# Fitting an antibody to a HicB antitoxin

A surface rich in glutamate and aspartate poses a chemical problem: carboxylates hold water tightly, and a binder that covers them must replace those interactions while also accommodating their nonpolar neighbors. The target here, a HicB family antitoxin from a Paenibacillus type II toxin-antitoxin system, presented such a surface. All structures and binding effects were calculated by a model, not measured.

Target: MQDIKFQVLFEIDQSEKNVTAYIPALRLGAKGDTIEEARENALDLIEMEYEAALSQGRQIPQHTAFMEVLTMPAKKTINI

Starting antibody Fv: VH: EVQLVESGGGLVKPGGSLKLSCAASGFTFSKHWMSWVRQTPEKRLEWVAMIKKDGSKKYYPDSVKGRFTISRDNAKNTLYLQMSSLRSEDTAMYYCARTTGMYLLRYWGQGTLVTVSA VL: DIQMTQSPASQSASLGESVTITCLASQTILNSVAWYQQKPGKSPQLLIYAADRLMDGVPSRFSGSGSGTKFSFKISSLQAEDFVSYYCQQYDSNPITFGGGTKLEIK

Predicted structure:
Amino acid sequence: MQDIKFQVLFEIDQSEKNVTAYIPALRLGAKGDTIEEARENALDLIEMEYEAALSQGRQIPQHTAFMEVLTMPAKKTINI
Amino acid sequence: EVQLVESGGGLVKPGGSLKLSCAASGFTFSKHWMSWVRQTPEKRLEWVAMIKKDGSKKYYPDSVKGRFTISRDNAKNTLYLQMSSLRSEDTAMYYCARTTGMYLLRYWGQGTLVTVSA
Amino acid sequence: DIQMTQSPASQSASLGESVTITCLASQTILNSVAWYQQKPGKSPQLLIYAADRLMDGVPSRFSGSGSGTKFSFKISSLQAEDFVSYYCQQYDSNPITFGGGTKLEIK
Repeated sequence: MQDIKFQVLFEIDQSEKNVTAYIPALRLGAKGDTIEEARENALDLIEMEYEAALSQGRQIPQHTAFMEVLTMPAKKTINI
Repeated sequence: EVQLVESGGGLVKPGGSLKLSCAASGFTFSKHWMSWVRQTPEKRLEWVAMIKKDGSKKYYPDSVKGRFTISRDNAKNTLYLQMSSLRSEDTAMYYCARTTGMYLLRYWGQGTLVTVSA
Repeated sequence: DIQMTQSPASQSASLGESVTITCLASQTILNSVAWYQQKPGKSPQLLIYAADRLMDGVPSRFSGSGSGTKFSFKISSLQAEDFVSYYCQQYDSNPITFGGGTKLEIK
């Protein structure tokens, strides 16, 4: 059986000391106190959603996201 | 199949102590967070404790903090709730539950009754 | 703490009708709401998470909706086994909290 892969975006909030693990294919997020915990909670959520989708005859899309670094040039002060 | 079996409930006087157990089977216990949830005689549901899968962190609402202690023995596949300084409002059916990563309560035991009465 | 105000506390209905149960959250929680069914003498069973996503094995006559602060749970075409109790739960933040419950009774 081939492994099923999901893309996950981790967002760290240093001021609240938590981590969100967002799963674009599911449009769901899990939380944790650390990156490791958020990852573990995301995997648990993925399993639950996958089982529900199978029983309901739904397909879960794969490879629905990518990450890109966009550069906004620093503009010099406008002298008008 | 996932099974959760609670035990240790009973009648206790106010101010007393009681330790509940939950025997888990049908899944890898050490890979899952666990919770205790109680249901009062008025049928109100209240979460009372949660523990991380390795036992490294425990969570309680203010209503039981300092009086209840959740713990686990992953070698014995057992979850515990040590209750102390019991009050009449702690009377309830106590359920063990397997918690998902979004604080959802996916699997529940059948409960053990705790009655706190003079 | 986030309070969940569930209404109605009880509701009578006939077989084949539809009913709607409502939970109001005391602050915005987006879609972090679950719904549980509890049959007499049994523990609660998770039916819906994320406001509208059905758990494995849950019949399609059950549905959920809502976001933010107002959430609804609907049963279409009521069956005899549906006349039991239902609870909402928020899981946005600790402490996780439940609504007060709704007992559904057959007329």

Residues were numbered sequentially along each chain, not by an antibody convention. Each mutant was built on, and compared with, the template, the best design so far.

## Heavy L104→F and light A50→G

These mutations enlarged a CDR-H3 side chain and removed a CDR-L2 methyl group. The starting template had no reliable pose, so its contacts were unknown. Predicted binding was essentially unchanged. The mutant's placement was also uncertain, and the template stayed.

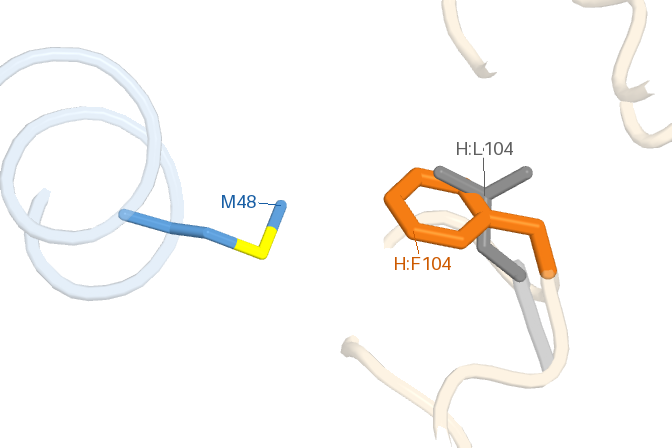
Heavy L104→F near target M48, with the old binder overlaid on the new pose, the old side chain gray, the new orange and target residues blue. In every panel, a dashed line is a polar contact in that particular model; the text follows the consensus of the predictions, so the two can differ.

## Heavy K52→N and light D56→Y

Charged residues in CDR-H2 and CDR-L2, neither with a known partner, became neutral. The calculation showed no real preference. Heavy N52 grazed target E37 and light Y56 rested against target S55, but the template stayed.

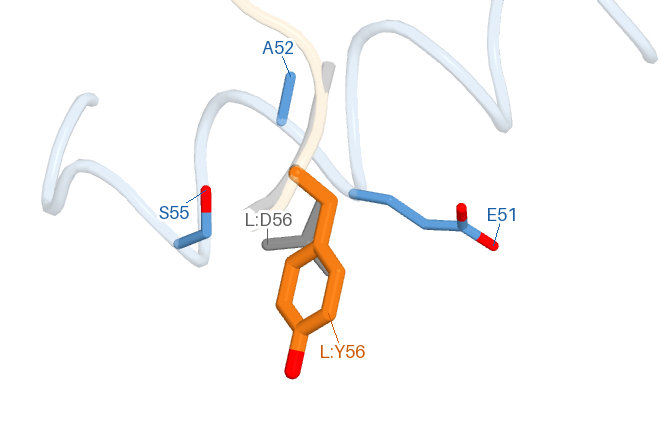
Light D56→Y with target E51, A52 and S55.

## Heavy G101→E and light D56→L

CDR-H3 gained a carboxylate and CDR-L2 lost one, again at positions without known contacts. The predicted effect was negative. No dependable pose emerged to explain why.

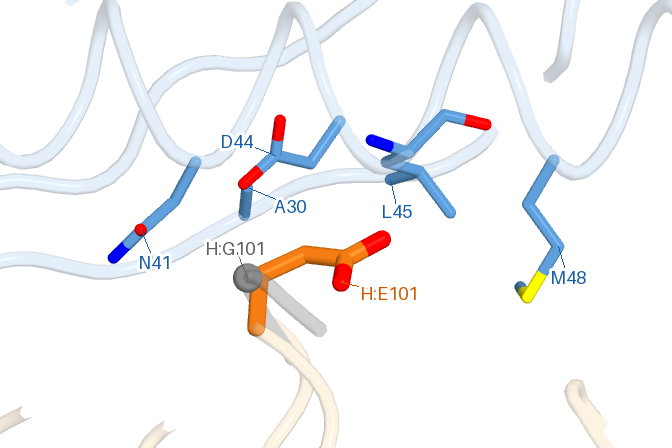
Heavy G101→E with target N41, D44 and L45.

## Heavy Y59→S/T99→V and light Y49→L

Still without a pose, tyrosines were replaced in CDR-H2 and the light framework, and a CDR-H3 threonine lost its hydroxyl. The calculation disfavored this mutant. It too lacked a settled position, leaving the cause open.

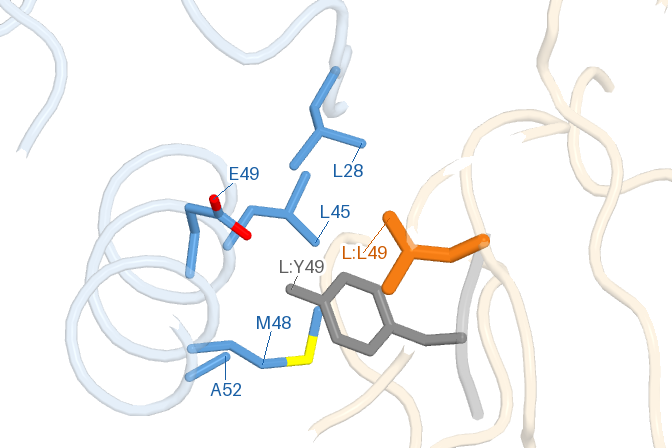
Light Y49→L with target L45, M48 and E49.

## Heavy H32→R/M102→L and light S32→E

These mutations fell in CDR-H1, CDR-H3 and CDR-L1, where the old contacts were unknown. They were predicted to strengthen binding, and the mutant became the template.

A defined pose appeared. Heavy R32 formed a salt bridge with target D44, light E32 formed one with target K31, and heavy L102 packed against that same lysine. Complementary charges plausibly fixed the orientation, although no mutation was tested alone.

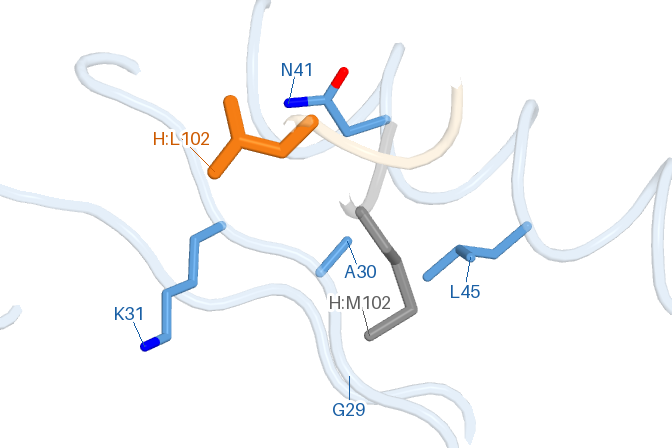
Heavy M102→L with target A30, K31, N41 and L45.

## Heavy L102→K and light E32→D/L54→I/D56→E

Heavy L102 and light E32 both contacted target K31. In CDR-L2, light L54 brushed target A52 and Q56, while light D56 hydrogen-bonded to target S55 and lay against A52 and the like-charged E51.

The predicted effect was neutral, so the template stayed. Heavy K102 packed on target A30 and K31, the shorter light D32 lost the salt bridge, and light E56 remained near target E51. A backbone hydrogen bond from light I54 to target Q56 may have offset the loss.

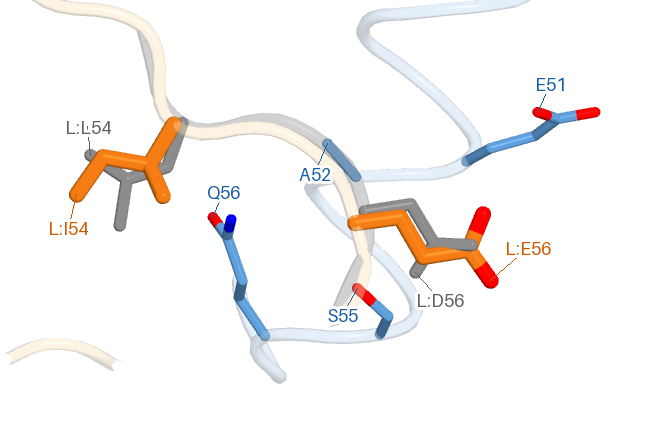
Light L54→I/D56→E with target E51, A52, S55 and Q56.

## Heavy W33→Y/K52→R/K53→H and light M55→A

Heavy W33 skimmed target E37, heavy K52 paired with target D33 and E37, and heavy K53 paired with target E40. Light M55 packed on target M48.

Predicted binding held level, and nothing was adopted. Heavy R52 kept the bridges, heavy Y33 hydrogen-bonded to target D33 and E37, and heavy H53 to E37. These gains perhaps balanced the lost E40 bridge and the missing methionine packing.

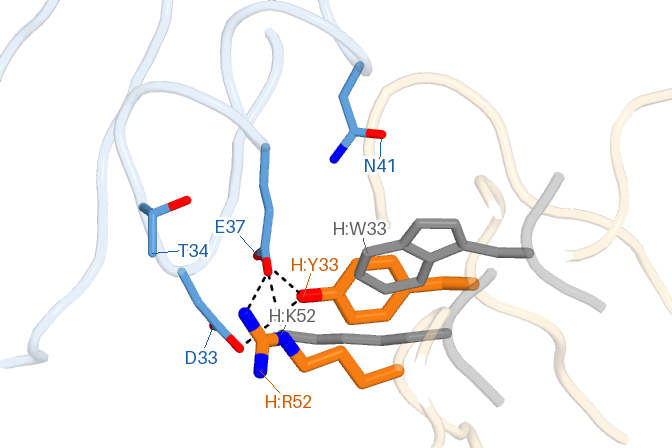
Heavy W33→Y/K52→R with target D33 and E37.

## Heavy K52→R/G101→R/L104→E

Heavy K52 bridged target D33 and E37. Heavy G101 lay lightly against target N41, D44 and L45, and heavy L104 against L45 and M48.

The mutant was predicted to bind more weakly, and its pose became uncertain. Since heavy R52 had been tolerated, suspicion fell on CDR-H3: arginine might have crowded the helix, or glutamate might have suited its nonpolar neighbors poorly.

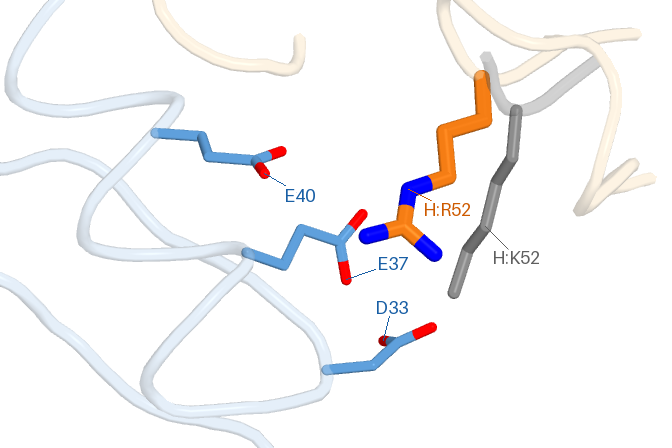
Heavy K52→R with target D33, E37 and E40.

## Heavy L104→Y/R106→Y

Both residues met target M48. Heavy L104 touched it and L45 lightly, while heavy R106 packed on it and formed a salt bridge with target E51.

The predicted effect was strongly negative, and no reliable pose survived. Arginine offers a hydrocarbon stem and a charged tip; tyrosine could plausibly replace only the packing. Extra bulk at heavy 104 may also have mattered.

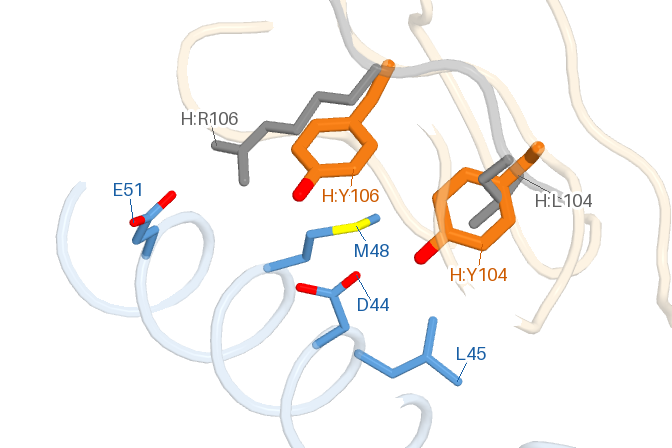
Heavy L104→Y/R106→Y, laid onto the template's pose, with target L45, M48 and E51.

## Heavy L102→I/R106→Y and light D92→E

Heavy L102 packed on target K31, to which light D92 in CDR-L3 made a backbone hydrogen bond. Heavy R106 contacted target M48 and E51.

The calculation disfavored the combination, which had no trustworthy pose. Losing the arginine was again a likely cause, though isoleucine's branching could have contributed.

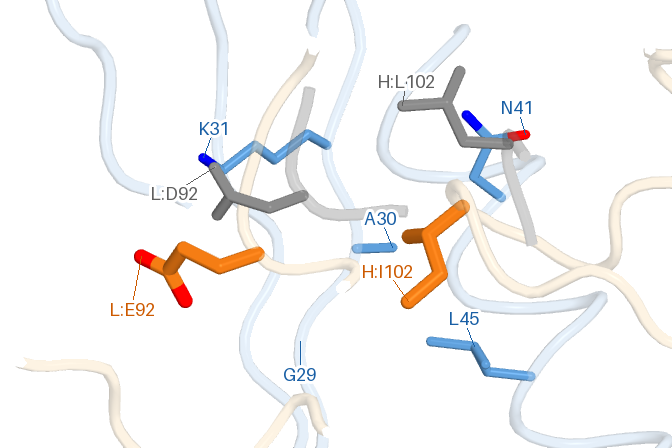
Heavy L102→I and light D92→E with target A30, K31 and L45.

## Heavy K52→R/K53→H and light L30→G

The two heavy lysines bridged target D33, E37 and E40, whereas light L30 in CDR-L1 had no persistent contact. The predicted effect was positive, making this the new template.

Heavy R52 retained the D33 and E37 bridges, and heavy H53 packed on and hydrogen-bonded to E37. Heavy K31 took over target E40, although heavy Y59 and light Y49 lost hydrogen bonds. The rearranged polar network may have helped, as might loop flexibility from light G30, which made no steady contact.

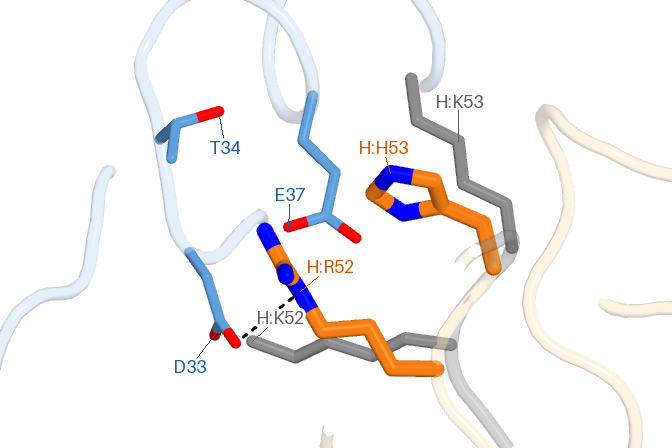
Heavy K52→R/K53→H with target D33 and E37, the old binder overlaid on the new pose.

## Heavy K31→S/R106→F and light R53→P

Heavy K31 bridged target E40, and heavy R106 now bridged target D44 and E51 while packing on M48. Light R53 in CDR-L2 paired with target E49, packed on L28 and hydrogen-bonded to the L26 backbone.

Predicted binding weakened sharply, and the pose was lost. Stripping positive charges from an acidic interface was the probable cause, and proline may also have distorted the loop.

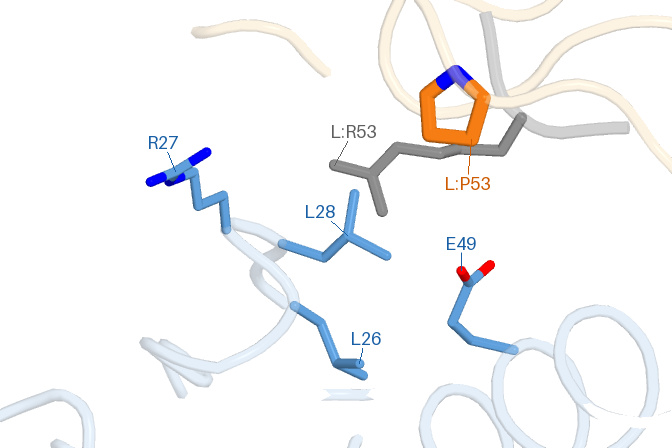
Light R53→P with target L26, L28 and E49.

## Heavy R106→I and light L54→I/Y91→F

Heavy R106 engaged target D44, M48 and E51. Light L54 made a backbone hydrogen bond to target Q56, and light Y91 in CDR-L3 grazed target K31.

This mutant was heavily disfavored by the calculation and could not be placed reliably. Light I54 had been tolerated before, and light F91 removed only a hydroxyl, again implicating the lost arginine.

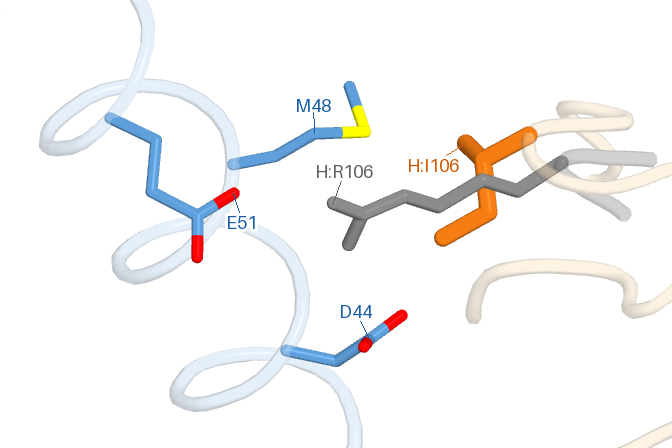
Heavy R106→I with target D44, M48 and E51.

## Heavy T100→V and light Y91→Q

Heavy T100 in CDR-H3 hydrogen-bonded to target D44 and packed on M48; light Y91 only brushed target K31. The mutations were predicted to weaken binding.

Heavy V100 packed on D44 and M48 but could not donate a side-chain hydrogen bond, and light Q91 made no steady contact. The bridge from heavy K31 to target E40 and a backbone bond from heavy G101 to target K31 also disappeared. A methyl group was probably a poor neighbor for the carboxylate.

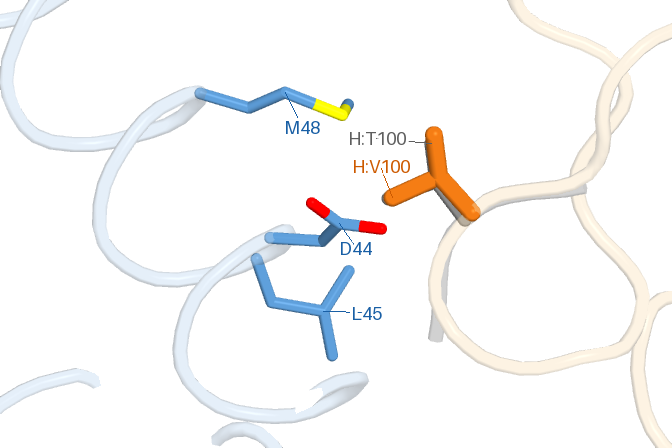
Heavy T100→V with target D44, L45 and M48.

## Heavy Y103→G and light D92→E

Heavy Y103 in CDR-H3 had no lasting target contact, while light D92 made a backbone hydrogen bond to target K31. The calculation favored this pair, which was carried forward.

The longer light E92 formed a salt bridge with target K31. Heavy R32 gained target E47, and heavy R52 and H53 engaged target E40 as heavy K31 released it. Heavy G103 had no steady partner but may have let the loop settle differently. Light E92 had also appeared in a disfavored mutant, so context evidently mattered.

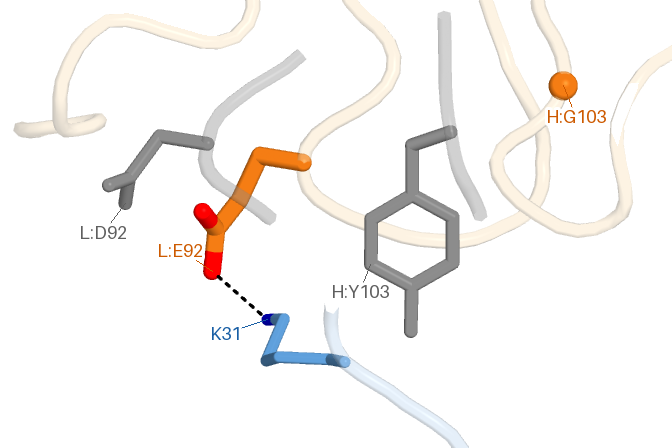
Heavy Y103→G and light D92→E with target K31.

## Heavy G101→T/L102→I and light E92→D

Heavy G101 lightly touched target N41 and D44, heavy L102 packed on target A30, N41 and L45, and light E92 bridged target K31. The predicted effect was large and negative.

Yet heavy T101 hydrogen-bonded to N41 and D44, and light D92 kept the bridge. Meanwhile heavy I102 lost target A30, heavy R106 lost target E47, and light Y49 lost its bond to the target E49 backbone. Branching close to the CDR-H3 backbone may have shifted the fit, outweighing the added contacts.

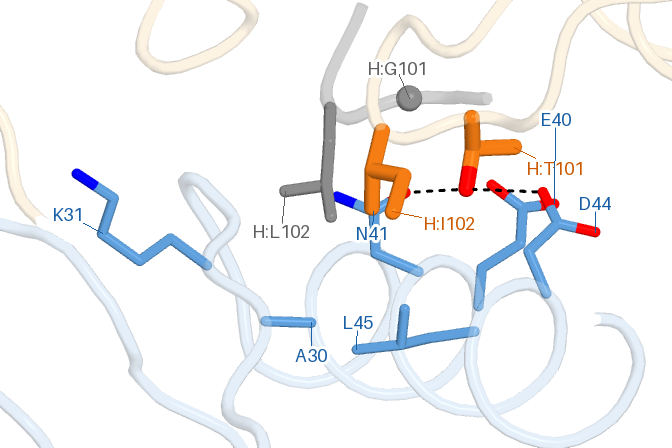
Heavy G101→T/L102→I with target A30, N41, D44 and L45.

## Heavy R32→K/T100→V

Heavy R32 bridged target D44 and E47, and heavy T100 packed on D44. The mutations were predicted to weaken binding greatly.

Heavy K32 kept both bridges and heavy V100 packed on target D44, L45 and M48, but heavy L102 lost its packing on A30, N41 and L45. Conservative swaps had apparently displaced a neighbor. Valine was suspect for a second time, though lysine could not be cleared.

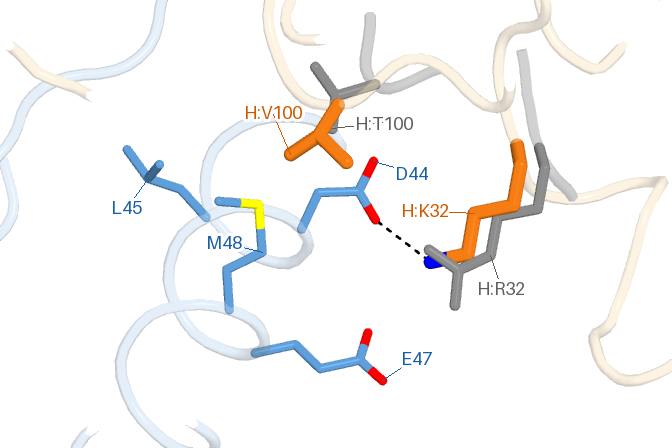
Heavy R32→K/T100→V with target D44, L45, E47 and M48.

## Heavy W33→Y and light V33→L/M55→A/N94→K

Heavy W33 skimmed target E40, and light M55 packed on target M48. Light V33 in CDR-L1 and N94 in CDR-L3 had no steady contacts. The predicted effect was positive, and the mutant became the template.

Heavy Y33 hydrogen-bonded to target E40, while heavy R52 lost target E37. Light A55 only grazed target A52, and light L33 and K94 found no stable partners. The tyrosine hydroxyl offered a plausible gain, but heavy Y33 and light A55 had earlier appeared in a neutral mutant, so credit remained unassigned.

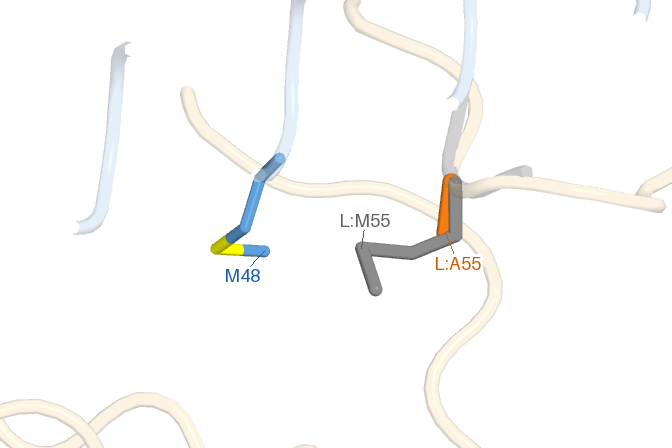
Light M55→A with target M48.

## The resulting design

That last mutant was the best overall, with a confidently modelled interface and far stronger predicted binding than the start.

Final sequences: VH: EVQLVESGGGLVKPGGSLKLSCAASGFTFSKRYMSWVRQTPEKRLEWVAMIRHDGSKKYYPDSVKGRFTISRDNAKNTLYLQMSSLRSEDTAMYYCARTTGLGLLRYWGQGTLVTVSA VL: DIQMTQSPASQSASLGESVTITCLASQTIGNELAWYQQKPGKSPQLLIYAADRLADGVPSRFSGSGSGTKFSFKISSLQAEDFVSYYCQQYESKPITFGGGTKLEIK

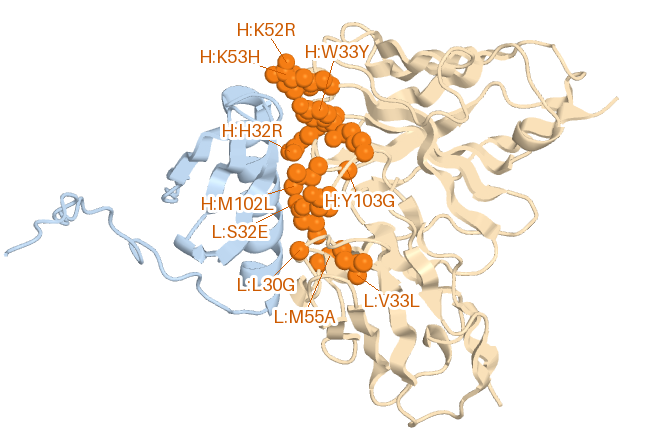
The final complex, with the target pale blue, the binder pale orange and side chains that differ from the start as orange spheres.

## What this target wants

The predictions favored positive charges and hydrogen-bond donors along the acidic helix. Heavy R32 paired with target D44 and E47, heavy R106 with E47 and E51, and heavy K57 with D33 and E37. Heavy Y33, R52 and H53 converged on target E40. Light R53 paired with target E49 and also contacted L26 and L28. The basic target K31 called for the opposite charge, supplied by light E92.

Between the charges, the calculations favored closely fitted packing: heavy L102 against target A30, N41 and L45, heavy L104 and the stem of heavy R106 against M48, and light Y49 against L45 and M48 while hydrogen-bonding to E49. Beside target D44, they favored small, polar threonine at heavy 100 and glycine at heavy 101.

They disfavored every mutant that replaced heavy R106, enlarged heavy G101, or carried valine at heavy 100 or isoleucine at heavy 102. These mutations always came with others, so the warnings rest on recurring patterns. Overall, the predictions favored matching the target's charges while preserving the fit of CDR-H3, and avoiding added contacts that came at the expense of that fit.